# Shaping a nanobody against a TusA family sulfurtransferase

The target, a sulfurtransferase TusA family protein: MGEAGEGHGITHRLDVLGFNCPVPVAKTREALEELANGNVLEVLADDPETLQDMPLLIGRGPHALLEVNKEEGEIRFVIEVKA

The starting nanobody (VHH): QVQLVESGGGLVQAGGSLRLSCAASGSISRLIVMGWYRQAPGKQREVVATSFRDGNTKYADSVKGRFTISRDNDKNTVDLQMNNLKPEDTADYYCRAIEVDDDGDVYNYWGQGTQVTVSS

Folding the sequences together gives this model.
């Protein structure tokens, strides 16, 4: 799946590097509430708890989790907005 | 390392049903997401259904109400029951799993695919 430099047509980016639980999930929730159906949000985090918390957040809401990757301590989530 | 093996594809007439199965084998720490994707000839791969570790499920709008994903944590399998199939459901169907291992590393796994053909 790893197309070089190609995501899912990212429309918005949220940088929560350096933040710890619960901030990355809270900011992601807020961002998703402001986005429109079909928007694609890339979230960059480095708190390892996001690997547990982000899938739970997305699974309980309407949005789709398209990608989860981790490289050099940086965790990348790609979320498709369904509003 | 994890291997995903799909089965259950085939040829079916419109209105019919198929059940796809995906078994995960190998050394498995924690599968946080399992799901099904599909790719029709000349089209981009799209998500069909996703099963999260906490039991929540998601579906593409085009299959909602017709497809049901179910997961068996004891057997590390995820199944896709496909009812009321339409010619536009014709595609290669791929199983996907996302693992977080004991060191916190993330691995993305894909199956080799199983073909579903729906004739009108």
């Amino acid at each position: 799946m790893g197309e070089a430099g190609e995501g899912h047509g990212i429309t918005h980016r949220l940088d929560v590097l350096g933040f710890n639980c619960p901030v990355p999930v809270a900011k992601t929730r807020e961002a998703l509430e402001e986005l429109a159906n079909g928007n694609v949000l890339e979230v960059l985090a480095d708190d390892p708890e996001t690997l547990q918390d982000m899938p739970l957040l997305i699974g309980r809401g309407p949005h789709a989790l398209l990608e989860v990757n981790k490289e050099e301590g940086e965790i990348r989530f790609v979320i498709e907005v369904k509003a | 390392q994890v291997q995903l093996v799909e089965s259950g594809g085939g040829l079916v007439q419109a209105g019919g049903s198929l059940r796809l199965s995906c078994a995960a084998s190998g050394s498995i720490s924690r599968l946080i997401v399992m799901g099904w994707y599909r790719q029709a000839p000349g089209k981009q791969r799209e998500v069909v259904a996703t099963s999260f570790r906490d039991g929540n499920t998601k579906y593409a709008d085009s299959v909602k109400g017709r497809f049901t994903i179910s997961r068996d944590n004891d057997k590390n399998t995820v199944d896709l029951q496909m009812n009321n199939l339409k010619p536009e459901d014709t595609a290669d169907y791929y199983c996907r799993a996302i693992e977080v291992d004991d060191d916190g590393d993330v691995y993305n796994y894909w199956g080799q695919g199983t073909q579903v053909t729906v004739s009108s």

The site has a helical part, including target P48, L51, P55, I58 and G59, followed by a loop from G61 to H63 and a strand from A64 to K70. The binder's CDR2 loop meets the end of the helix and the target loop, while CDR3 lies along the strand and reaches target L51. Numbering is sequential along each chain and follows no antibody scheme.

Every structure here, and every gain, loss or tie, is computed rather than measured. Each round makes replacements in the reference, meaning the best design so far, and is judged against it.

## CDR2 at the helix and loop

Q: Binder D54, in CDR2, rests against target L56. A quick check on D54L: is the prediction a gain, a loss or a wash?

A: A loss. The variant has no reliable pose, so its contacts are unknown. Leucine looks a natural partner for another leucine, but this position may prefer a charged side chain.

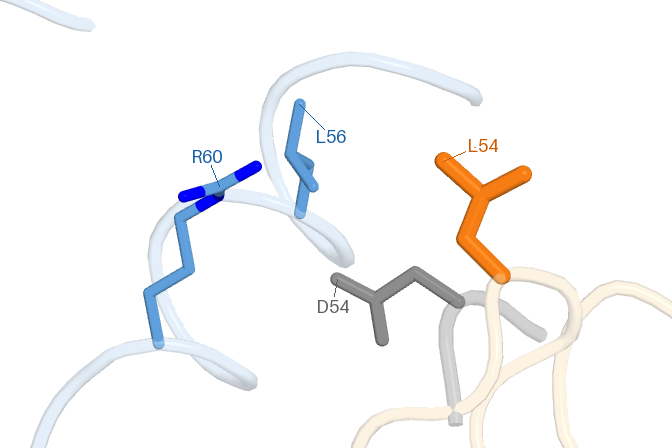
D54L near target L56 and R60, with the old side chain gray, the new one orange and target residues blue. These views use one predicted model apiece and draw its polar contacts as dashes; the text goes by what most predictions agree on, which may be fewer bonds.

Q: Binder K58 hydrogen-bonds to the backbone of target G61 and touches P62, while binder V106, in CDR3, sits against target L51, V68 and K70. Would K58D/V106I be expected to bind less well than the reference?

A: Yes, weaker binding is expected, and no dependable pose emerges. Aspartate cannot donate a hydrogen bond as lysine does, and isoleucine may crowd its neighbors. Either could be responsible.

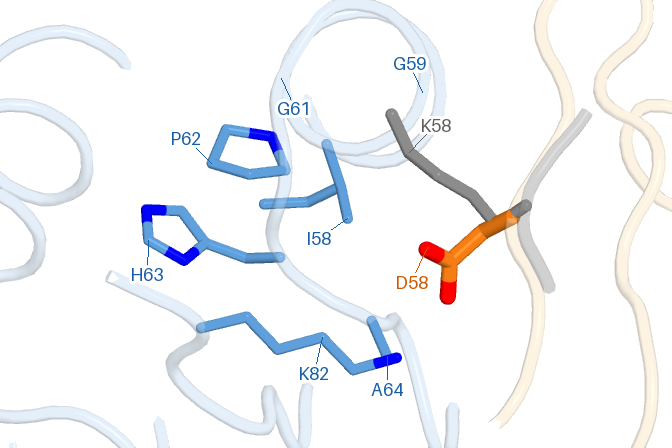
K58D beside target I58, G59 and the G61 to H63 loop.

Q: Binder N56, in CDR2, lies against target G59. Can you tell me whether N56T is predicted to bind less or more avidly than the reference?

A: Less avidly, with an uncertain placement. Threonine branches close to the backbone, which may fit poorly where the binder approaches a target glycine.

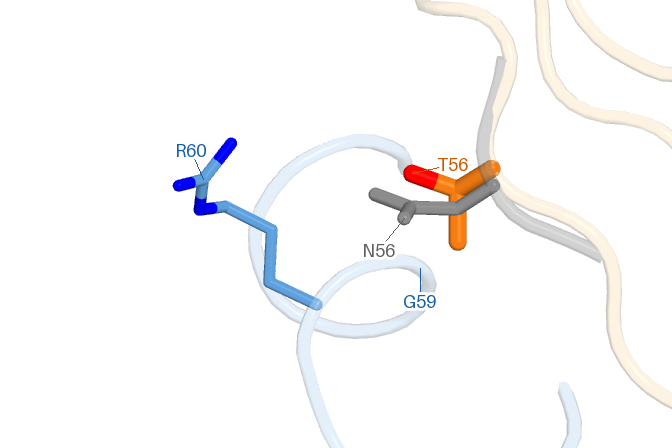
N56T with target G59 and R60.

## CDR3 between helix and strand

Q: Binder G104, in CDR3, hydrogen-bonds through its backbone to target K70. Would the modelled G104Y variant bind less well than the reference?

A: No, it is predicted to bind better, and it becomes the reference. Tyrosine keeps the backbone bond and settles against target P48 and L51, while binder framework R45 loses its contact with target M1. The ring probably covers nonpolar surface that glycine leaves bare.

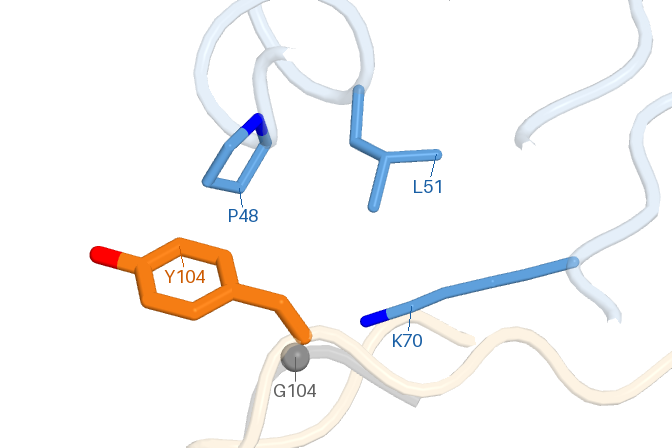
G104Y with target P48, L51 and K70.

Q: In CDR3, binder R96 hydrogen-bonds to the backbone of target L66, and binder N108 to target N69 and the V68 backbone. Is R96N/N108L a computed gain, loss or wash?

A: A large loss, with no trustworthy pose. Asparagine lacks arginine's reach and leucine's side chain cannot hydrogen-bond, so the hold on the strand probably suffers, though the two effects cannot be separated.

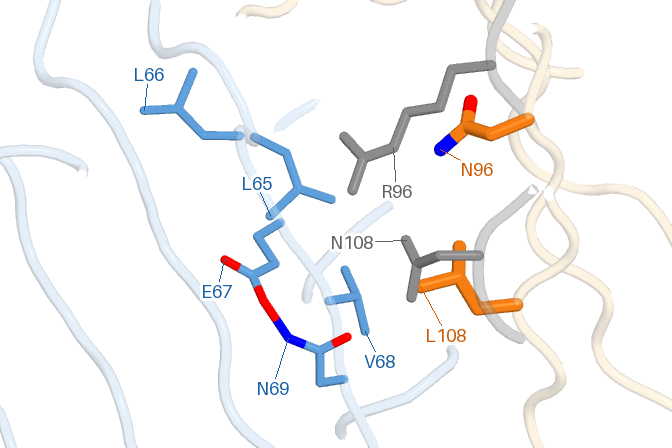
R96N/N108L along target L65 to N69.

## CDR2 around the end of the helix

Q: Binder F52, in CDR2, nestles against target P55, G59 and L65. Would F52Y be expected to bind less well than the reference?

A: No, comparable binding is expected, and the reference stays. Tyrosine keeps those contacts and adds a hydrogen bond to the target L65 backbone. That bond may only repay the cost of taking the hydroxyl out of water.

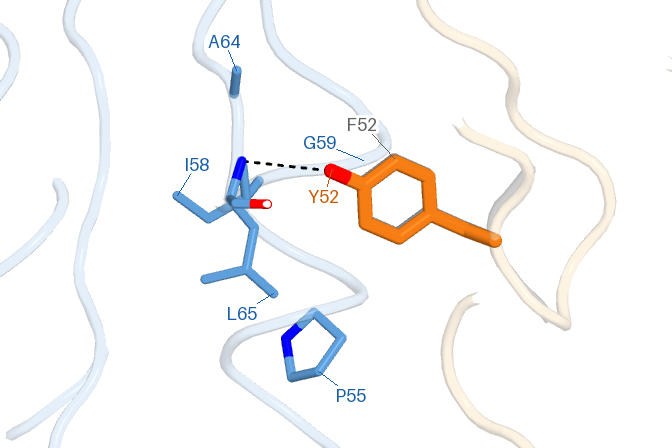
F52Y among target P55, I58, G59, A64 and L65.

Q: In the current reference, binder K58 hydrogen-bonds to the backbones of target I58, G61 and H63 and touches G59. May I ask whether K58R is expected to bind less or more avidly?

A: Less avidly. Arginine lies against target P62 and H63 and bonds to their backbones, and binder F52 loses contact with target L65. The charge is unchanged, so the larger end group probably fits this loop less well.

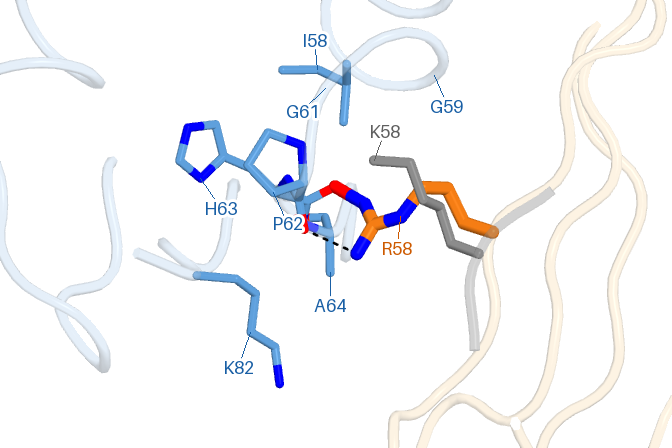
K58R beside target I58, G59 and G61 to A64.

Q: Binder N56 still touches target G59. Would N56Y be predicted to bind less well than the reference?

A: Yes, far less well, and no convincing pose is found. Since threonine also fares poorly, this spot seems to suit asparagine's compact amide better than a branch or a ring.

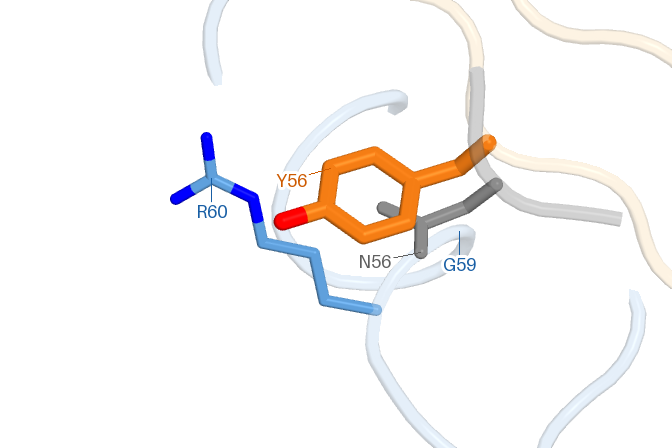
N56Y with target G59 and R60.

Q: Binder R53, in CDR2, has no persistent target contact, and binder K58 bonds to the backbones of target I58, G61 and H63. What is the prediction for R53F/K58N: gain, loss or wash?

A: A gain, and both replacements enter the reference. F53 also finds no lasting partner, while N58 retains the bonds to target G61 and H63. A short neutral amide may suit the loop, but the contacts do not explain the gain, and neither replacement can claim it alone.

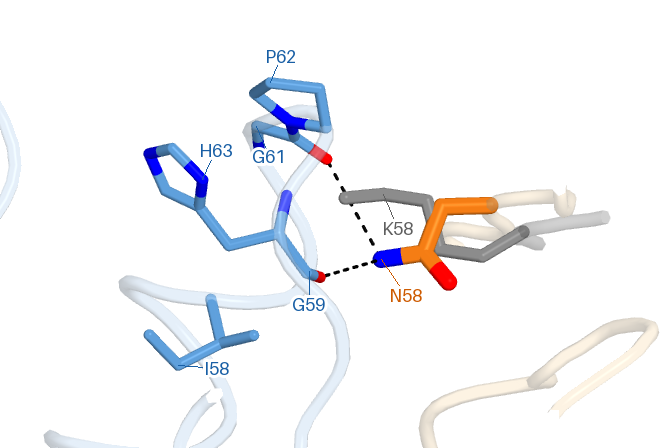
K58N with target I58, G59, G61, P62 and H63.

## Nonpolar patches and their polar borders

Q: Binder Y104 covers target P48 and L51 and bonds through its backbone to target K70. Is weaker binding to be expected from Y104W?

A: No, similar binding is predicted, so tyrosine stays. Tryptophan makes the same contacts, which suggests that one ring already covers the useful surface.

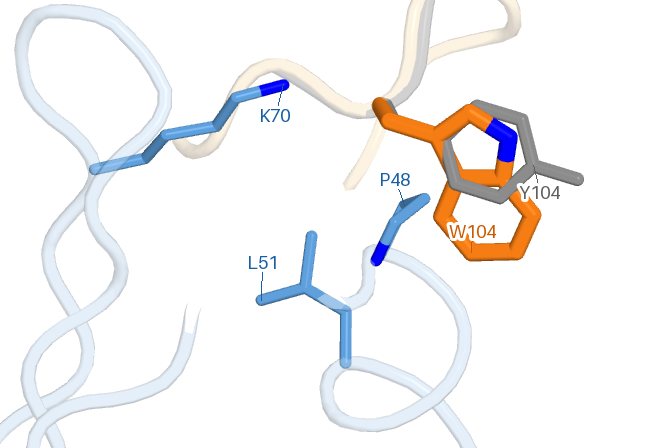
Y104W with target P48, L51 and K70.

Q: Binder D54 touches target L56, and binder R96 bonds to the target L66 backbone. Is D54N/R96H computed to bind less or more avidly than the reference?

A: Much less avidly. N54 only grazes target G59 and R60, H96 scarcely reaches target L66, and binder F52 leaves target P55. Binder I32 picks up that proline, and binder Y37 and N56 gain bonds to the target L66 and G59 backbones, respectively. The lost negative charge, histidine's shorter reach or both may outweigh these additions.

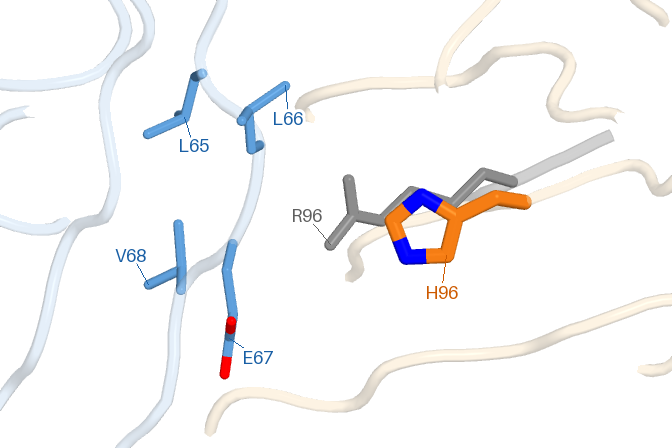
R96H along target L65 to V68.

Q: Binder T57, in CDR2, just brushes target G59, and binder D105, in CDR3, forms a salt bridge with target K70. Is T57Q/D105Y a predicted gain, loss or wash?

A: A large loss. Q57 remains marginal, and Y105 holds no stable target contact. The missing salt bridge is the likelier cause, although this round does not isolate it.

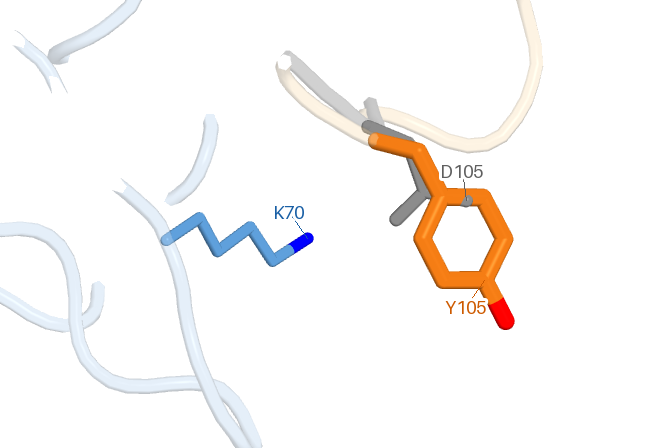
D105Y with target K70.

Q: Binder F52 now contacts target P55, I58 and G59, and binder V100, in CDR3, contacts target L51. Would F52T/V100W be expected to bind less well than the reference?

A: Yes, far weaker binding is predicted, and the binder cannot be placed reliably. Threonine may offer the helix too little nonpolar surface, or tryptophan may overfill valine's space.

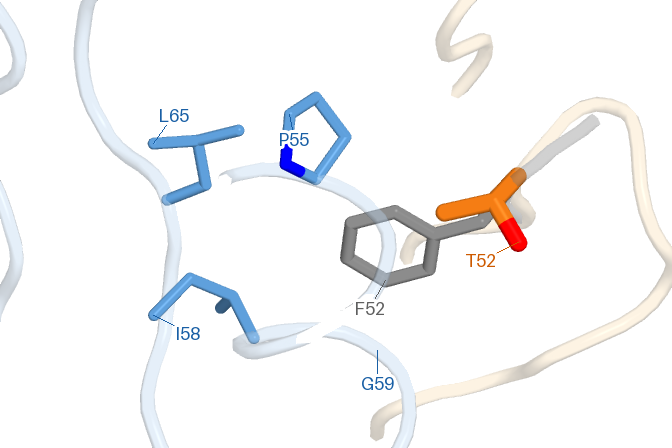
F52T, laid onto the earlier design's pose, with target P55, I58, G59 and L65.

Q: The ring of binder Y104 lies on target P48 and L51. Would you say Y104F is predicted to bind less or more avidly?

A: About equally avidly, and the reference is unchanged. Phenylalanine keeps the contact with target P48 and the backbone bond to K70, though not the L51 contact. The ring appears to matter more than the hydroxyl.

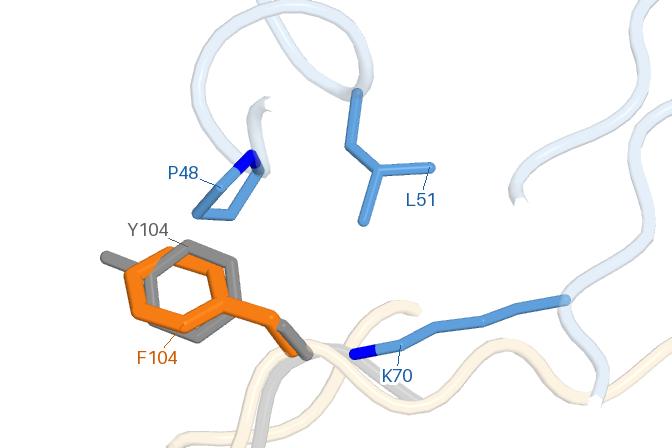
Y104F with target P48, L51 and K70.

Q: Binder D54 sits against target L56. Would the modelled D54F variant bind less well than the reference?

A: Yes, far less well. Phenylalanine still touches target L56, so the contacts give no explanation. Together with D54L, this suggests that a hydrophobic side chain is a poor substitute for the carboxylate, perhaps because positively charged target R60 is nearby.

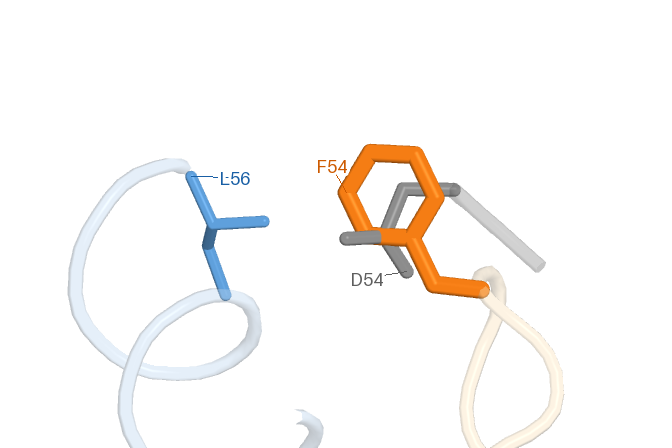
D54F with target L56.

Q: Binder D54 meets target L56, and binder D105 pairs with target K70. A quick check on D54N/D105N: computed gain, loss or wash?

A: A large loss. N54 keeps its contact and binder N56 gains a bond to the target G59 backbone, but N105 only skims target K70. Both replacements roughly preserve shape, so negative charge probably matters at one or both positions.

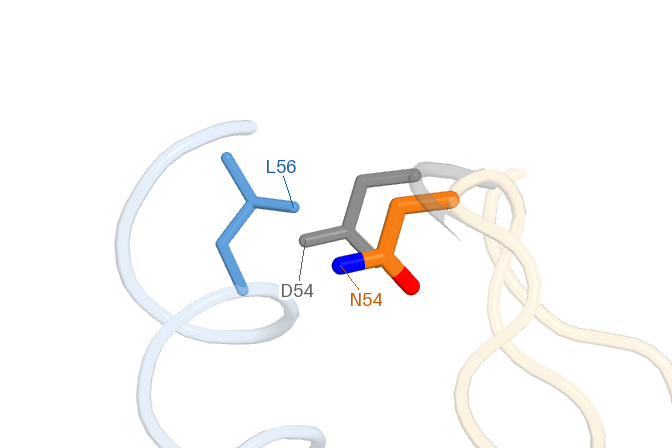
D54N with target L56.

## The surface joining helix and strand

Q: Binder F52 leans on target P55, I58 and G59. Would F52L be expected to bind less well than the reference?

A: No, better binding is expected, and F52L joins the reference. The pose shifts, placing leucine against target I58 and L65. Binder V33 also meets target L65, and binder Y37 and N56 bond to the target L66 and I58 backbones, respectively. Binder D54 loses target L56, and binder N108 loses its bond to target N69. A smaller but still hydrophobic side chain may let the binder seat more favorably.

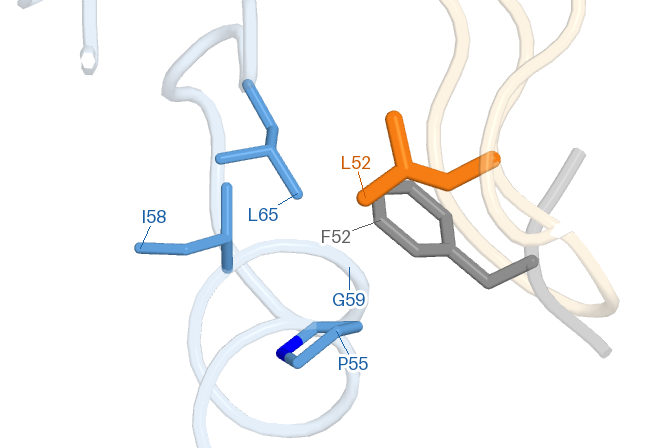
F52L among target P55, I58, G59 and L65.

Q: Binder L52 touches target I58 and L65, and binder I98, in CDR3, lies against target E67 and V68. Would L52F/I98R be expected to bind less well?

A: Yes, far less well, with no credible pose, so the reference stands. Restoring phenylalanine undoes a favorable replacement. Arginine could in principle pair with target E67, but it may be ill suited to the nonpolar contact with V68.

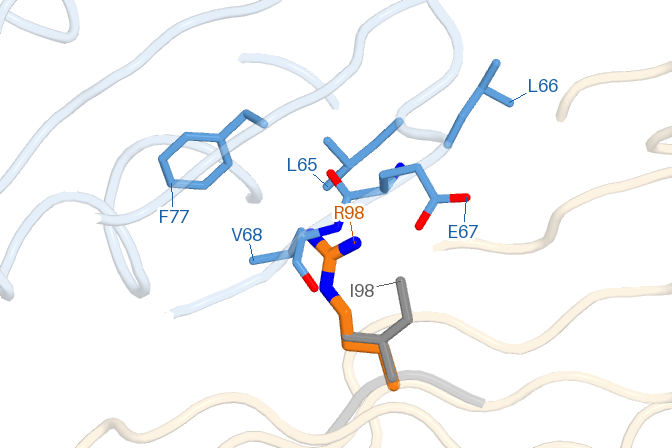
I98R, laid onto the earlier design's pose, with target L65 to V68 and F77.

## The whole interface

The best design overall carries F52L/R53F/K58N/G104Y. It is predicted to bind far better than the starting nanobody, and its interface is modelled with confidence.

Its sequence: QVQLVESGGGLVQAGGSLRLSCAASGSISRLIVMGWYRQAPGKQREVVATSLFDGNTNYADSVKGRFTISRDNDKNTVDLQMNNLKPEDTADYYCRAIEVDDDYDVYNYWGQGTQVTVSS

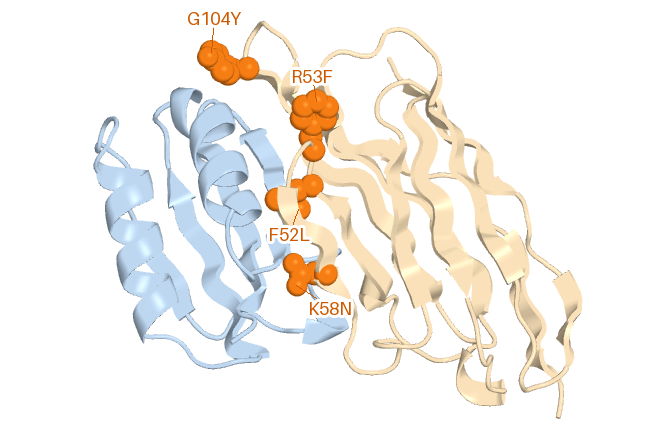
The final complex, with the target pale blue, the binder pale orange and the side chains that differ from the start as orange spheres.

What does this target want from a binder? The predictions favor nonpolar side chains of suitable size in two places. An aromatic ring at binder 104 covers target P48, with tyrosine, tryptophan and phenylalanine about equal, while binder V100 and V106 meet the adjacent target L51. At binder 52, leucine against target I58 and L65 is preferred to a ring.

Around these patches, the favored design bonds extensively to the target's backbone. Binder N56 and N58 present small amides to the helix end and loop, although N58 is tested only alongside F53. Binder Y37, R96 and N108 bond along the strand, binder I98 adds nonpolar contact there, and binder R96 and D105 form salt bridges with target E67 and K70, respectively.

The predictions argue against leucine or phenylalanine at binder 54, threonine or tyrosine at 56, and arginine at 58. With less certainty, because the evidence comes from paired replacements, they also discourage neutralizing binder D105, shortening R96, removing the N108 amide, or putting charge at 98 or bulk at 100.